# A minibinder against an OmpR/PhoB-type domain

The target was a bacterial OmpR/PhoB-type domain, a fold best known for DNA binding in response regulators. Its binding site was a largely hydrophobic surface formed by two helices and a strand, with loops and charged residues at the margins.

Target sequence: MSLSRKQYDLIRILALHPSKVISHQQLLQEVWGQGYVQETQYLCVYVRQLRQKLEKDPASPRHLLTEPGVGYRLQSR

Starting binder, 78 residues: SEREEARRKAEALLEALRLFRKTGILSREQRRDLFYAMLDRNLAAAREIGVTEEDREFYARHEREADEEMERAERESQ

Predicted complex (target, then binder):
Amino acid sequence: MSLSRKQYDLIRILALHPSKVISHQQLLQEVWGQGYVQETQYLCVYVRQLRQKLEKDPASPRHLLTEPGVGYRLQSR
Amino acid sequence: SEREEARRKAEALLEALRLFRKTGILSREQRRDLFYAMLDRNLAAAREIGVTEEDREFYARHEREADEEMERAERESQ
Repeated sequence: MSLSRKQYDLIRILALHPSKVISHQQLLQEVWGQGYVQETQYLCVYVRQLRQKLEKDPASPRHLLTEPGVGYRLQSR
Repeated sequence: SEREEARRKAEALLEALRLFRKTGILSREQRRDLFYAMLDRNLAAAREIGVTEEDREFYARHEREADEEMERAERESQ
């Protein structure tokens, strides 16, 4: 079971900055590139897909967390 | 300090890699790519501020752990 390129790029950025909130705009720019900084719906879909694979309970995530209005962060514990 | 923060980030990444292996979310190659991305980043920062013996020991230990993880994955993948 492996991630798509976009899924991997997203989790990679978050893991390289553990416990730091990475903004929606930065994630979109880093993963999708120029011209996509306003496409937050892509990000939401990918985060949901990652939670399905990473979390014991995707509805109550422990590792891939939302900071409302700001972005996302990944914590290992 | 920048050095201490880099080590905390590396430790947190290593914990995340163990989680990713346990859940199966990343392939072995993806985990390796992520580990070496962290190594490159931390070694570049260490060169700017001076590499200590503790830095060398820290990165050598975790490189060995990554190698052991890769060997284990090979046995399991058959």

All structures and binding effects described here were computed rather than measured, and they may be mistaken.

In the starting model, F20 of the binder's first helix lay against target I11, A15, L54 and L74. A loop carrying I25 and L26 led into the second helix, which ran past target Y8, R12 and L16. Each round made one mutation in the best design so far and was judged against that design.

## The second helix

Round 1 made R41K. Binder R41 had formed hydrogen bonds to target H17 and the backbone of target L16. The predicted effect on binding was essentially null, and arginine stayed. Lysine kept only the backbone bond, which suggested that the bond to H17 contributed little.

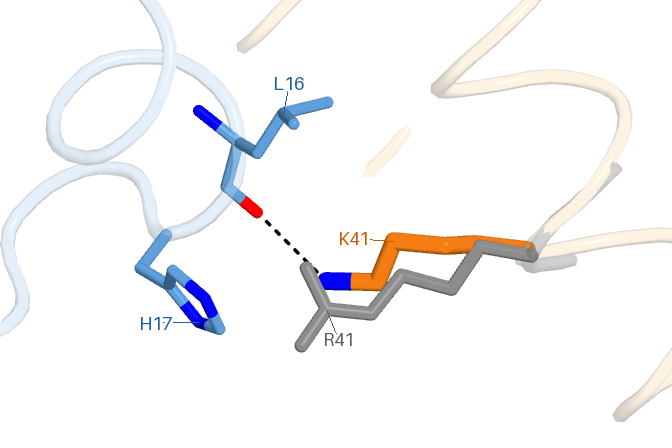
R41K beside target L16 and H17, with the old side chain gray, the new one orange and target residues blue, as in all close-ups. In every panel, a dashed line is a polar contact in that particular model; the text follows the consensus of the predictions, so the two can differ.

Round 2 made Q30L, where the glutamine had rested on target Y8 and bonded to it through the binder's backbone. The variant was predicted to be strongly affinity-lowering. It could not be placed reliably on the target. A polar side chain may have suited this spot, but the contacts left the cause open.

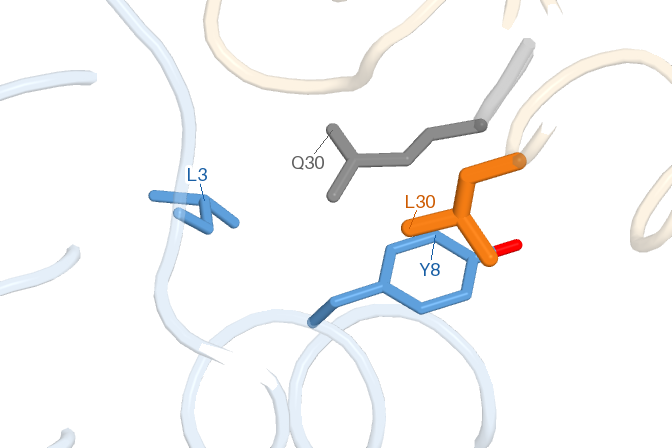
Q30L laid onto the earlier design's pose, with target L3 and Y8.

Round 3 made A37E, replacing an alanine that touched target L16. The mutant was expected to bind more avidly, and it became the best design so far. Glutamate kept the L16 contact and formed a salt bridge with target R12, the likely source of the gain. Binder D33 gave up its own bridge to R12, and both D33 and Q30 lost their hydrogen bonds to target Y8. Binder T23 and M38 reached target L54 and L16, respectively, while binder R41 now lay near the like charge of R12.

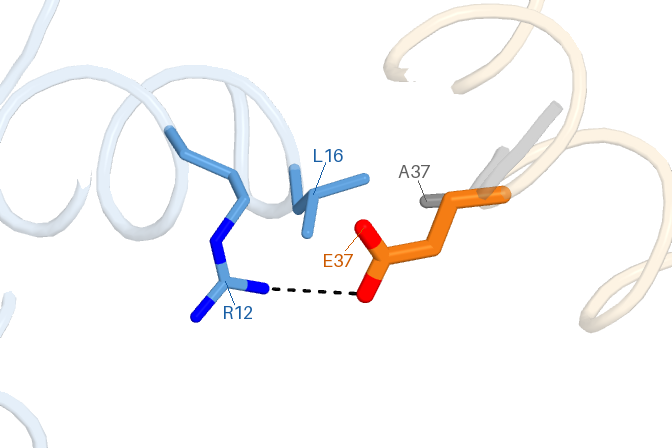
A37E with target R12 and L16.

## The loop and its flanking helices

Round 4 made I25W in the loop, where isoleucine had nestled against target L3, K53 and L54. The computed effect on binding was unfavorable. Tryptophan reached target I11, L54, H63 and L74 and bonded to the L54 backbone, but binder L19, F20 and T23 all lost touch with L54. The ring apparently won its contacts by displacing its neighbors.

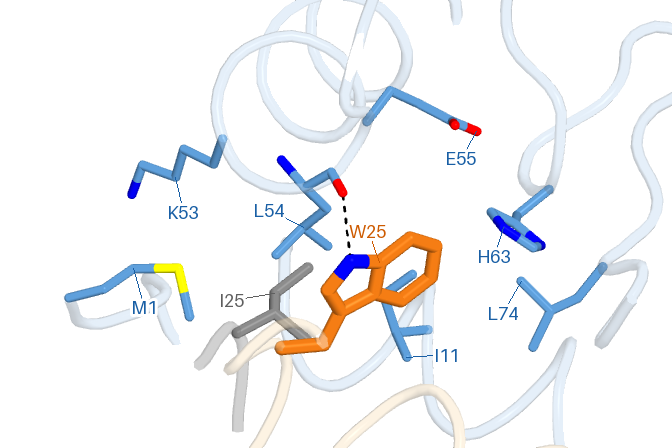
I25W among target residues including I11, K53, L54, H63 and L74.

Round 5 made R41H, removing the arginine that sat near target R12. The variant was predicted to be affinity-lowering. Histidine only grazed target H17, and although binder E15 gained target R77, binder K9 and M38 slipped off target P18 and L16. Any relief of charge repulsion seemed insufficient, perhaps because this position favored a long, flexible side chain such as arginine or lysine.

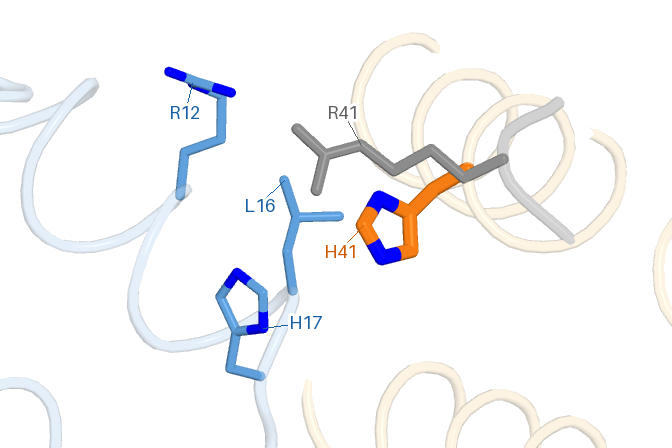
R41H with target R12, L16 and H17.

Round 6 made L19E, at a leucine that leaned on target L54 and H63. The mutant was expected to bind far less avidly. Glutamate retained only H63, and the losses spread: binder F20 left target I11 and A15, and binder K9 left target P18. A charge beside the hydrophobic center probably unsettled its packing.

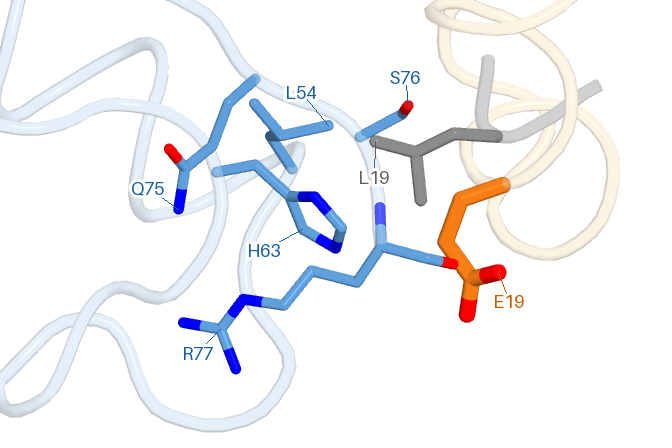
L19E with target L54, H63, Q75, S76 and R77.

Round 7 made E5R near the start of the first helix, where the glutamate had paired with target K20. The modelled effect on binding was unfavorable. Arginine found no lasting partner, and binder M38 took over from K9 on target P18. A positive charge may have been unwelcome near K20, though the contacts did not establish this.

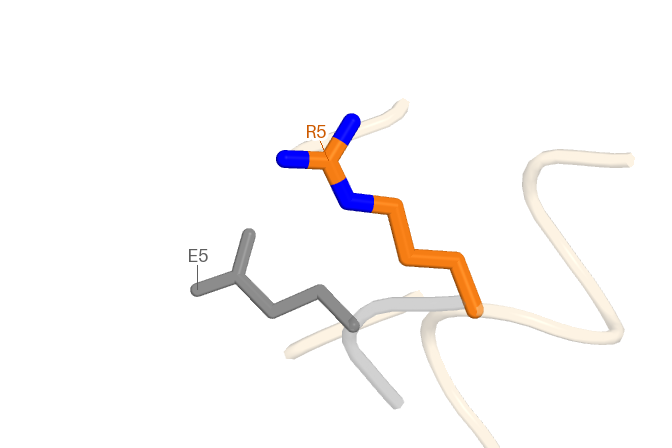
E5R, with the old binder laid onto the new pose and no target residue near enough to draw.

Round 8 made I25Y, again replacing the isoleucine that met target L3, K53 and L54. The variant was predicted to be severely affinity-lowering. No dependable binding arrangement emerged. Together with tryptophan, this suggested that a flat ring fitted worse here than a compact, branched chain, although it was unclear why the smaller ring fared worse.

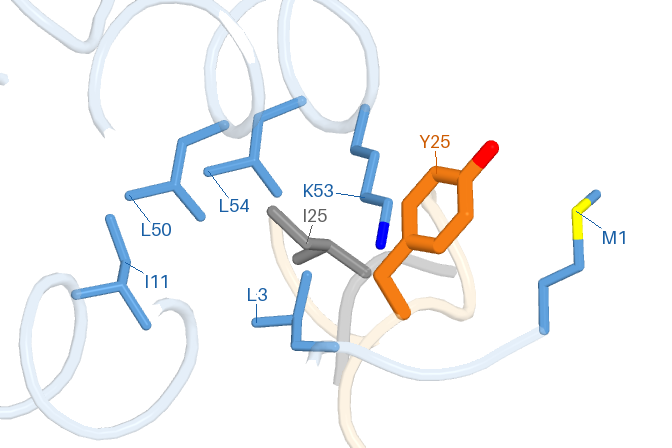
I25Y among target M1, L3, I11, L50, K53 and L54.

Round 9 made L26Q, at the loop leucine that rested on target Y8. The mutant was expected to bind much less avidly. Its position on the target became uncertain, plausibly because a polar amide could not replace leucine's hydrophobic cover over the tyrosine.

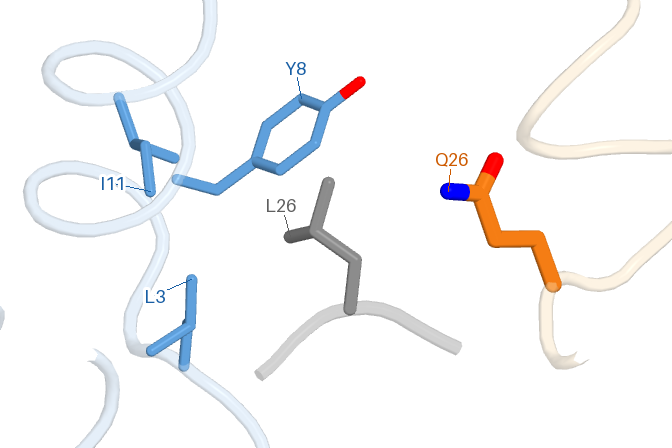
L26Q laid onto the earlier design's pose, with target L3, Y8 and I11.

Round 10 made L13Y, where the leucine had touched target A15. The predicted effect on binding was close to null, and leucine stayed. Tyrosine lay against target L16 and P18 and bonded to the L16 backbone, while binder M38 moved from L16 to A15. There seemed to be room here to trade one set of contacts for another of similar worth.

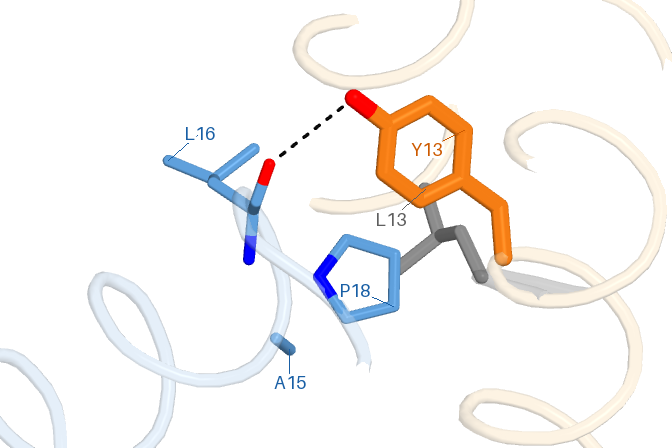
L13Y with target A15, L16 and P18.

Round 11 made E the replacement for the leucine on target Y8, giving L26E. The variant was predicted to be strongly affinity-lowering. As with glutamine, no convincing complex was obtained. Since neutral and charged polar groups fared alike, the loss of hydrophobic contact was the likelier cause.

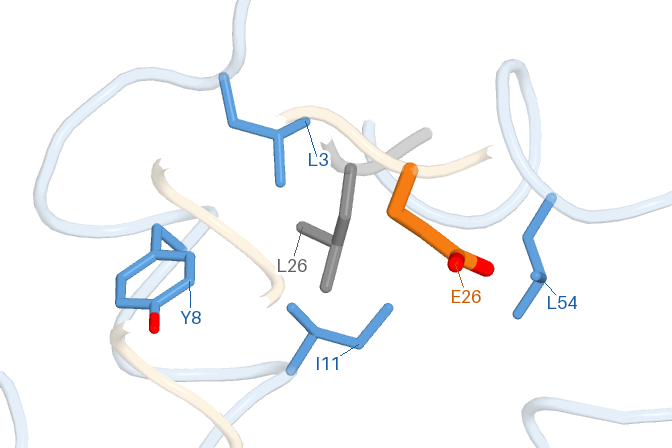
L26E laid onto the earlier design's pose, with target L3, Y8, I11 and L54.

## The surface from target R12 to K20

Round 12 made K9P, at a lysine that lay against target P18. The mutant was expected to bind less avidly. Proline scarcely reached P18, and a new contact between binder R41 and target L16 did not compensate. Lacking a backbone amide hydrogen, proline may also have disturbed the first helix.

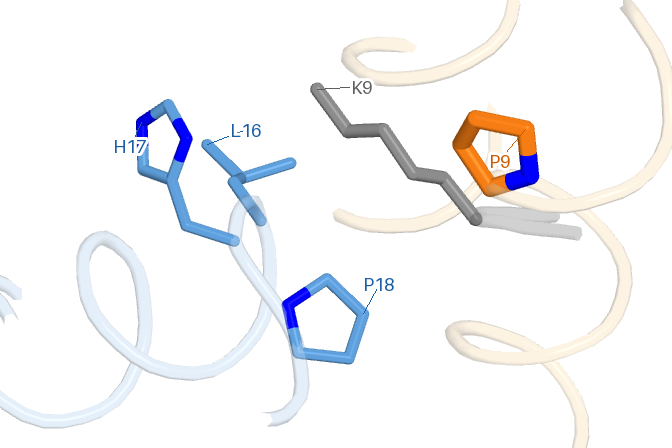
K9P with target L16, H17 and P18.

Round 13 made L34Q, where the leucine had spanned target R12 and L16. The computed effect on binding was highly unfavorable. Glutamine held on to R12 but lost L16, suggesting that the target's leucine needed a nonpolar partner here.

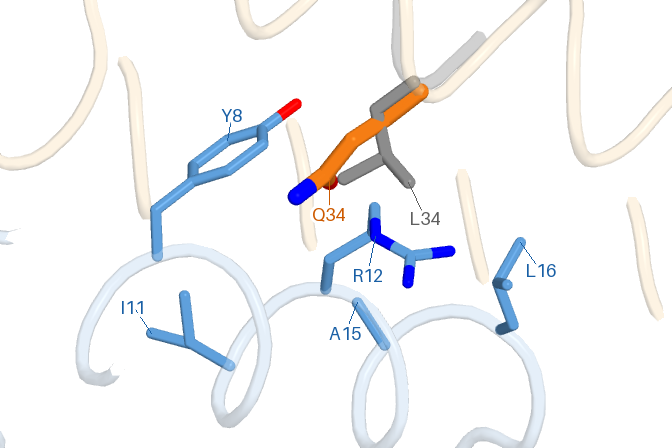
L34Q among target Y8, I11, R12, A15 and L16.

Round 14 made E37R, reversing the charge of the residue that bridged to target R12 and touched target L16. The variant was predicted to be affinity-lowering. The new arginine lay against R12, where repulsion probably replaced attraction. Binder Q30 and D33 recovered their hydrogen bonds to target Y8, but binder T23 and M38 lost their contacts.

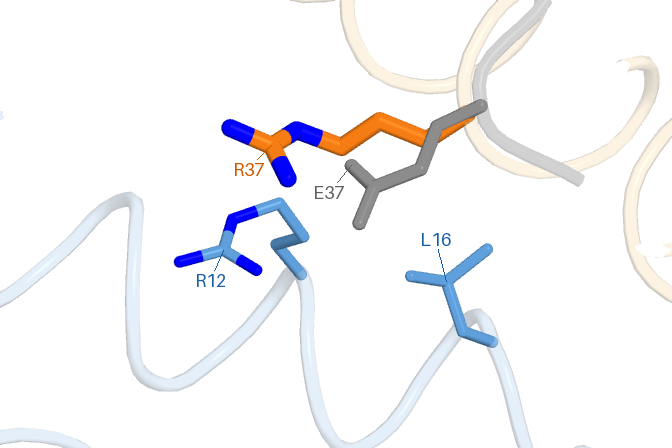
E37R with target R12 and L16.

Round 15 made E37P, at the same partner of target R12 and L16. The mutant was expected to bind far less avidly. Proline made no persistent contact, binder L13 and F20 left target A15, and the first helix made new contacts with target P18 and S76. Distortion of the second helix probably compounded the loss of the salt bridge.

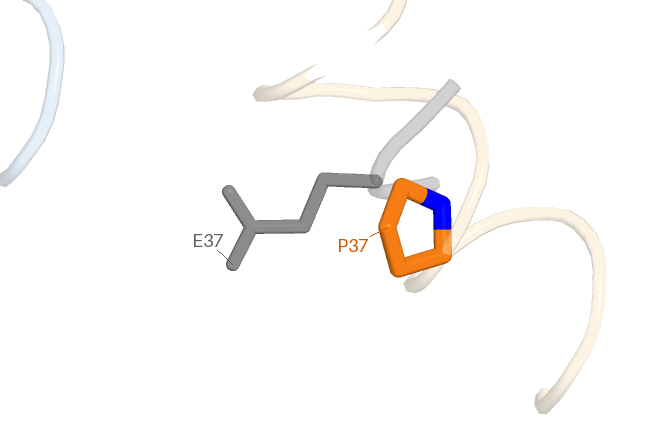
E37P, with the old binder laid onto the new pose and no target residue near enough to draw.

Round 16 made E5A, removing the glutamate that paired with target K20. The predicted effect on binding was favorable, and this design, which retained A37E, became the best so far. Alanine made no stable contact itself, though binder E15 now lay against target R77. The K20 bridge thus appeared dispensable, and its loss alone could not account for the arginine result. Alanine may have steadied the helix without adding a positive charge, but the contacts gave no clear explanation.

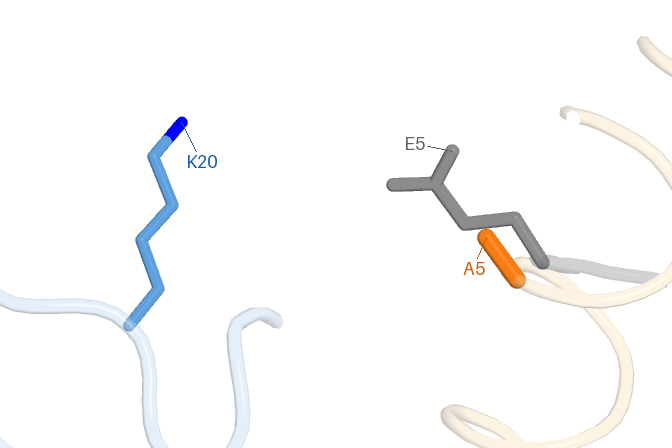
E5A with target K20.

Round 17 made A12Q, at a binder alanine that touched target P18. The variant was predicted to be affinity-lowering. Glutamine still touched P18, but binder M38 lost target L16. The longer side chain may have held the two surfaces slightly apart.

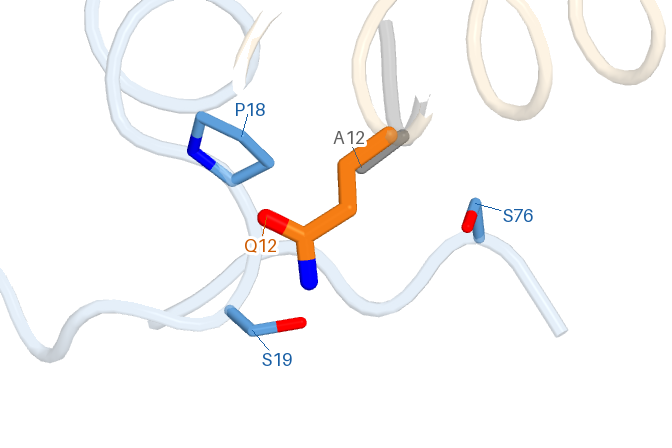
A12Q with target P18, S19 and S76.

Round 18 made E37A, returning the partner of target R12 and L16 to its original identity. The mutant was expected to bind less avidly. Alanine kept L16, binder D33 resumed its bridge to R12, and the hydrogen bonds to target Y8 returned, while binder M38 lost L16. The reversal supported the inference that position 37 was the better place from which to engage R12.

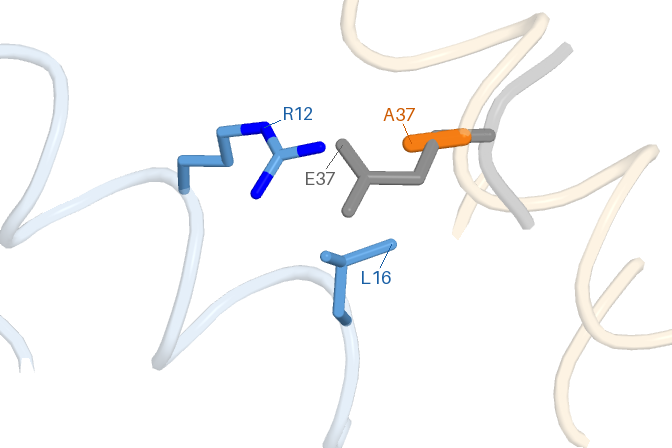
E37A with target R12 and L16.

## The complete interface

The best design overall carried A37E and E5A. It was predicted to bind far better than the starting design, and its interface was modelled with confidence.

Final sequence: SEREAARRKAEALLEALRLFRKTGILSREQRRDLFYEMLDRNLAAAREIGVTEEDREFYARHEREADEEMERAERESQ

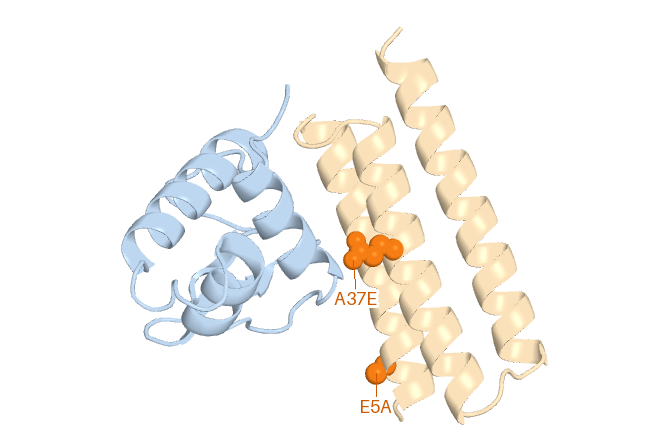
The final complex, with the target pale blue, the binder pale orange and the side chains that differ from the start as orange spheres.

The predictions favored a hydrophobic center: binder L19 and I25 around target L54, L26 on target Y8, and L34 on target L16. Binder F20 covered target I11, A15, L54 and L74, and binder E15 paired with target S76 and R77, though neither was mutated. Around this center, the preferred residues were a glutamate at binder position 37 to meet target R12, glutamine at 30, alanine at 5 and 12, and a long basic side chain at 41. Position 13 accepted leucine or tyrosine.

The predictions disfavored polar replacements at binder positions 19, 26 and 34, aromatic rings at 25, leucine at 30, arginine at 5 or 37, and proline within the helices. Overall, they favored intact hydrophobic packing and one well-placed acidic partner for target R12 over the addition of hydrogen bonds.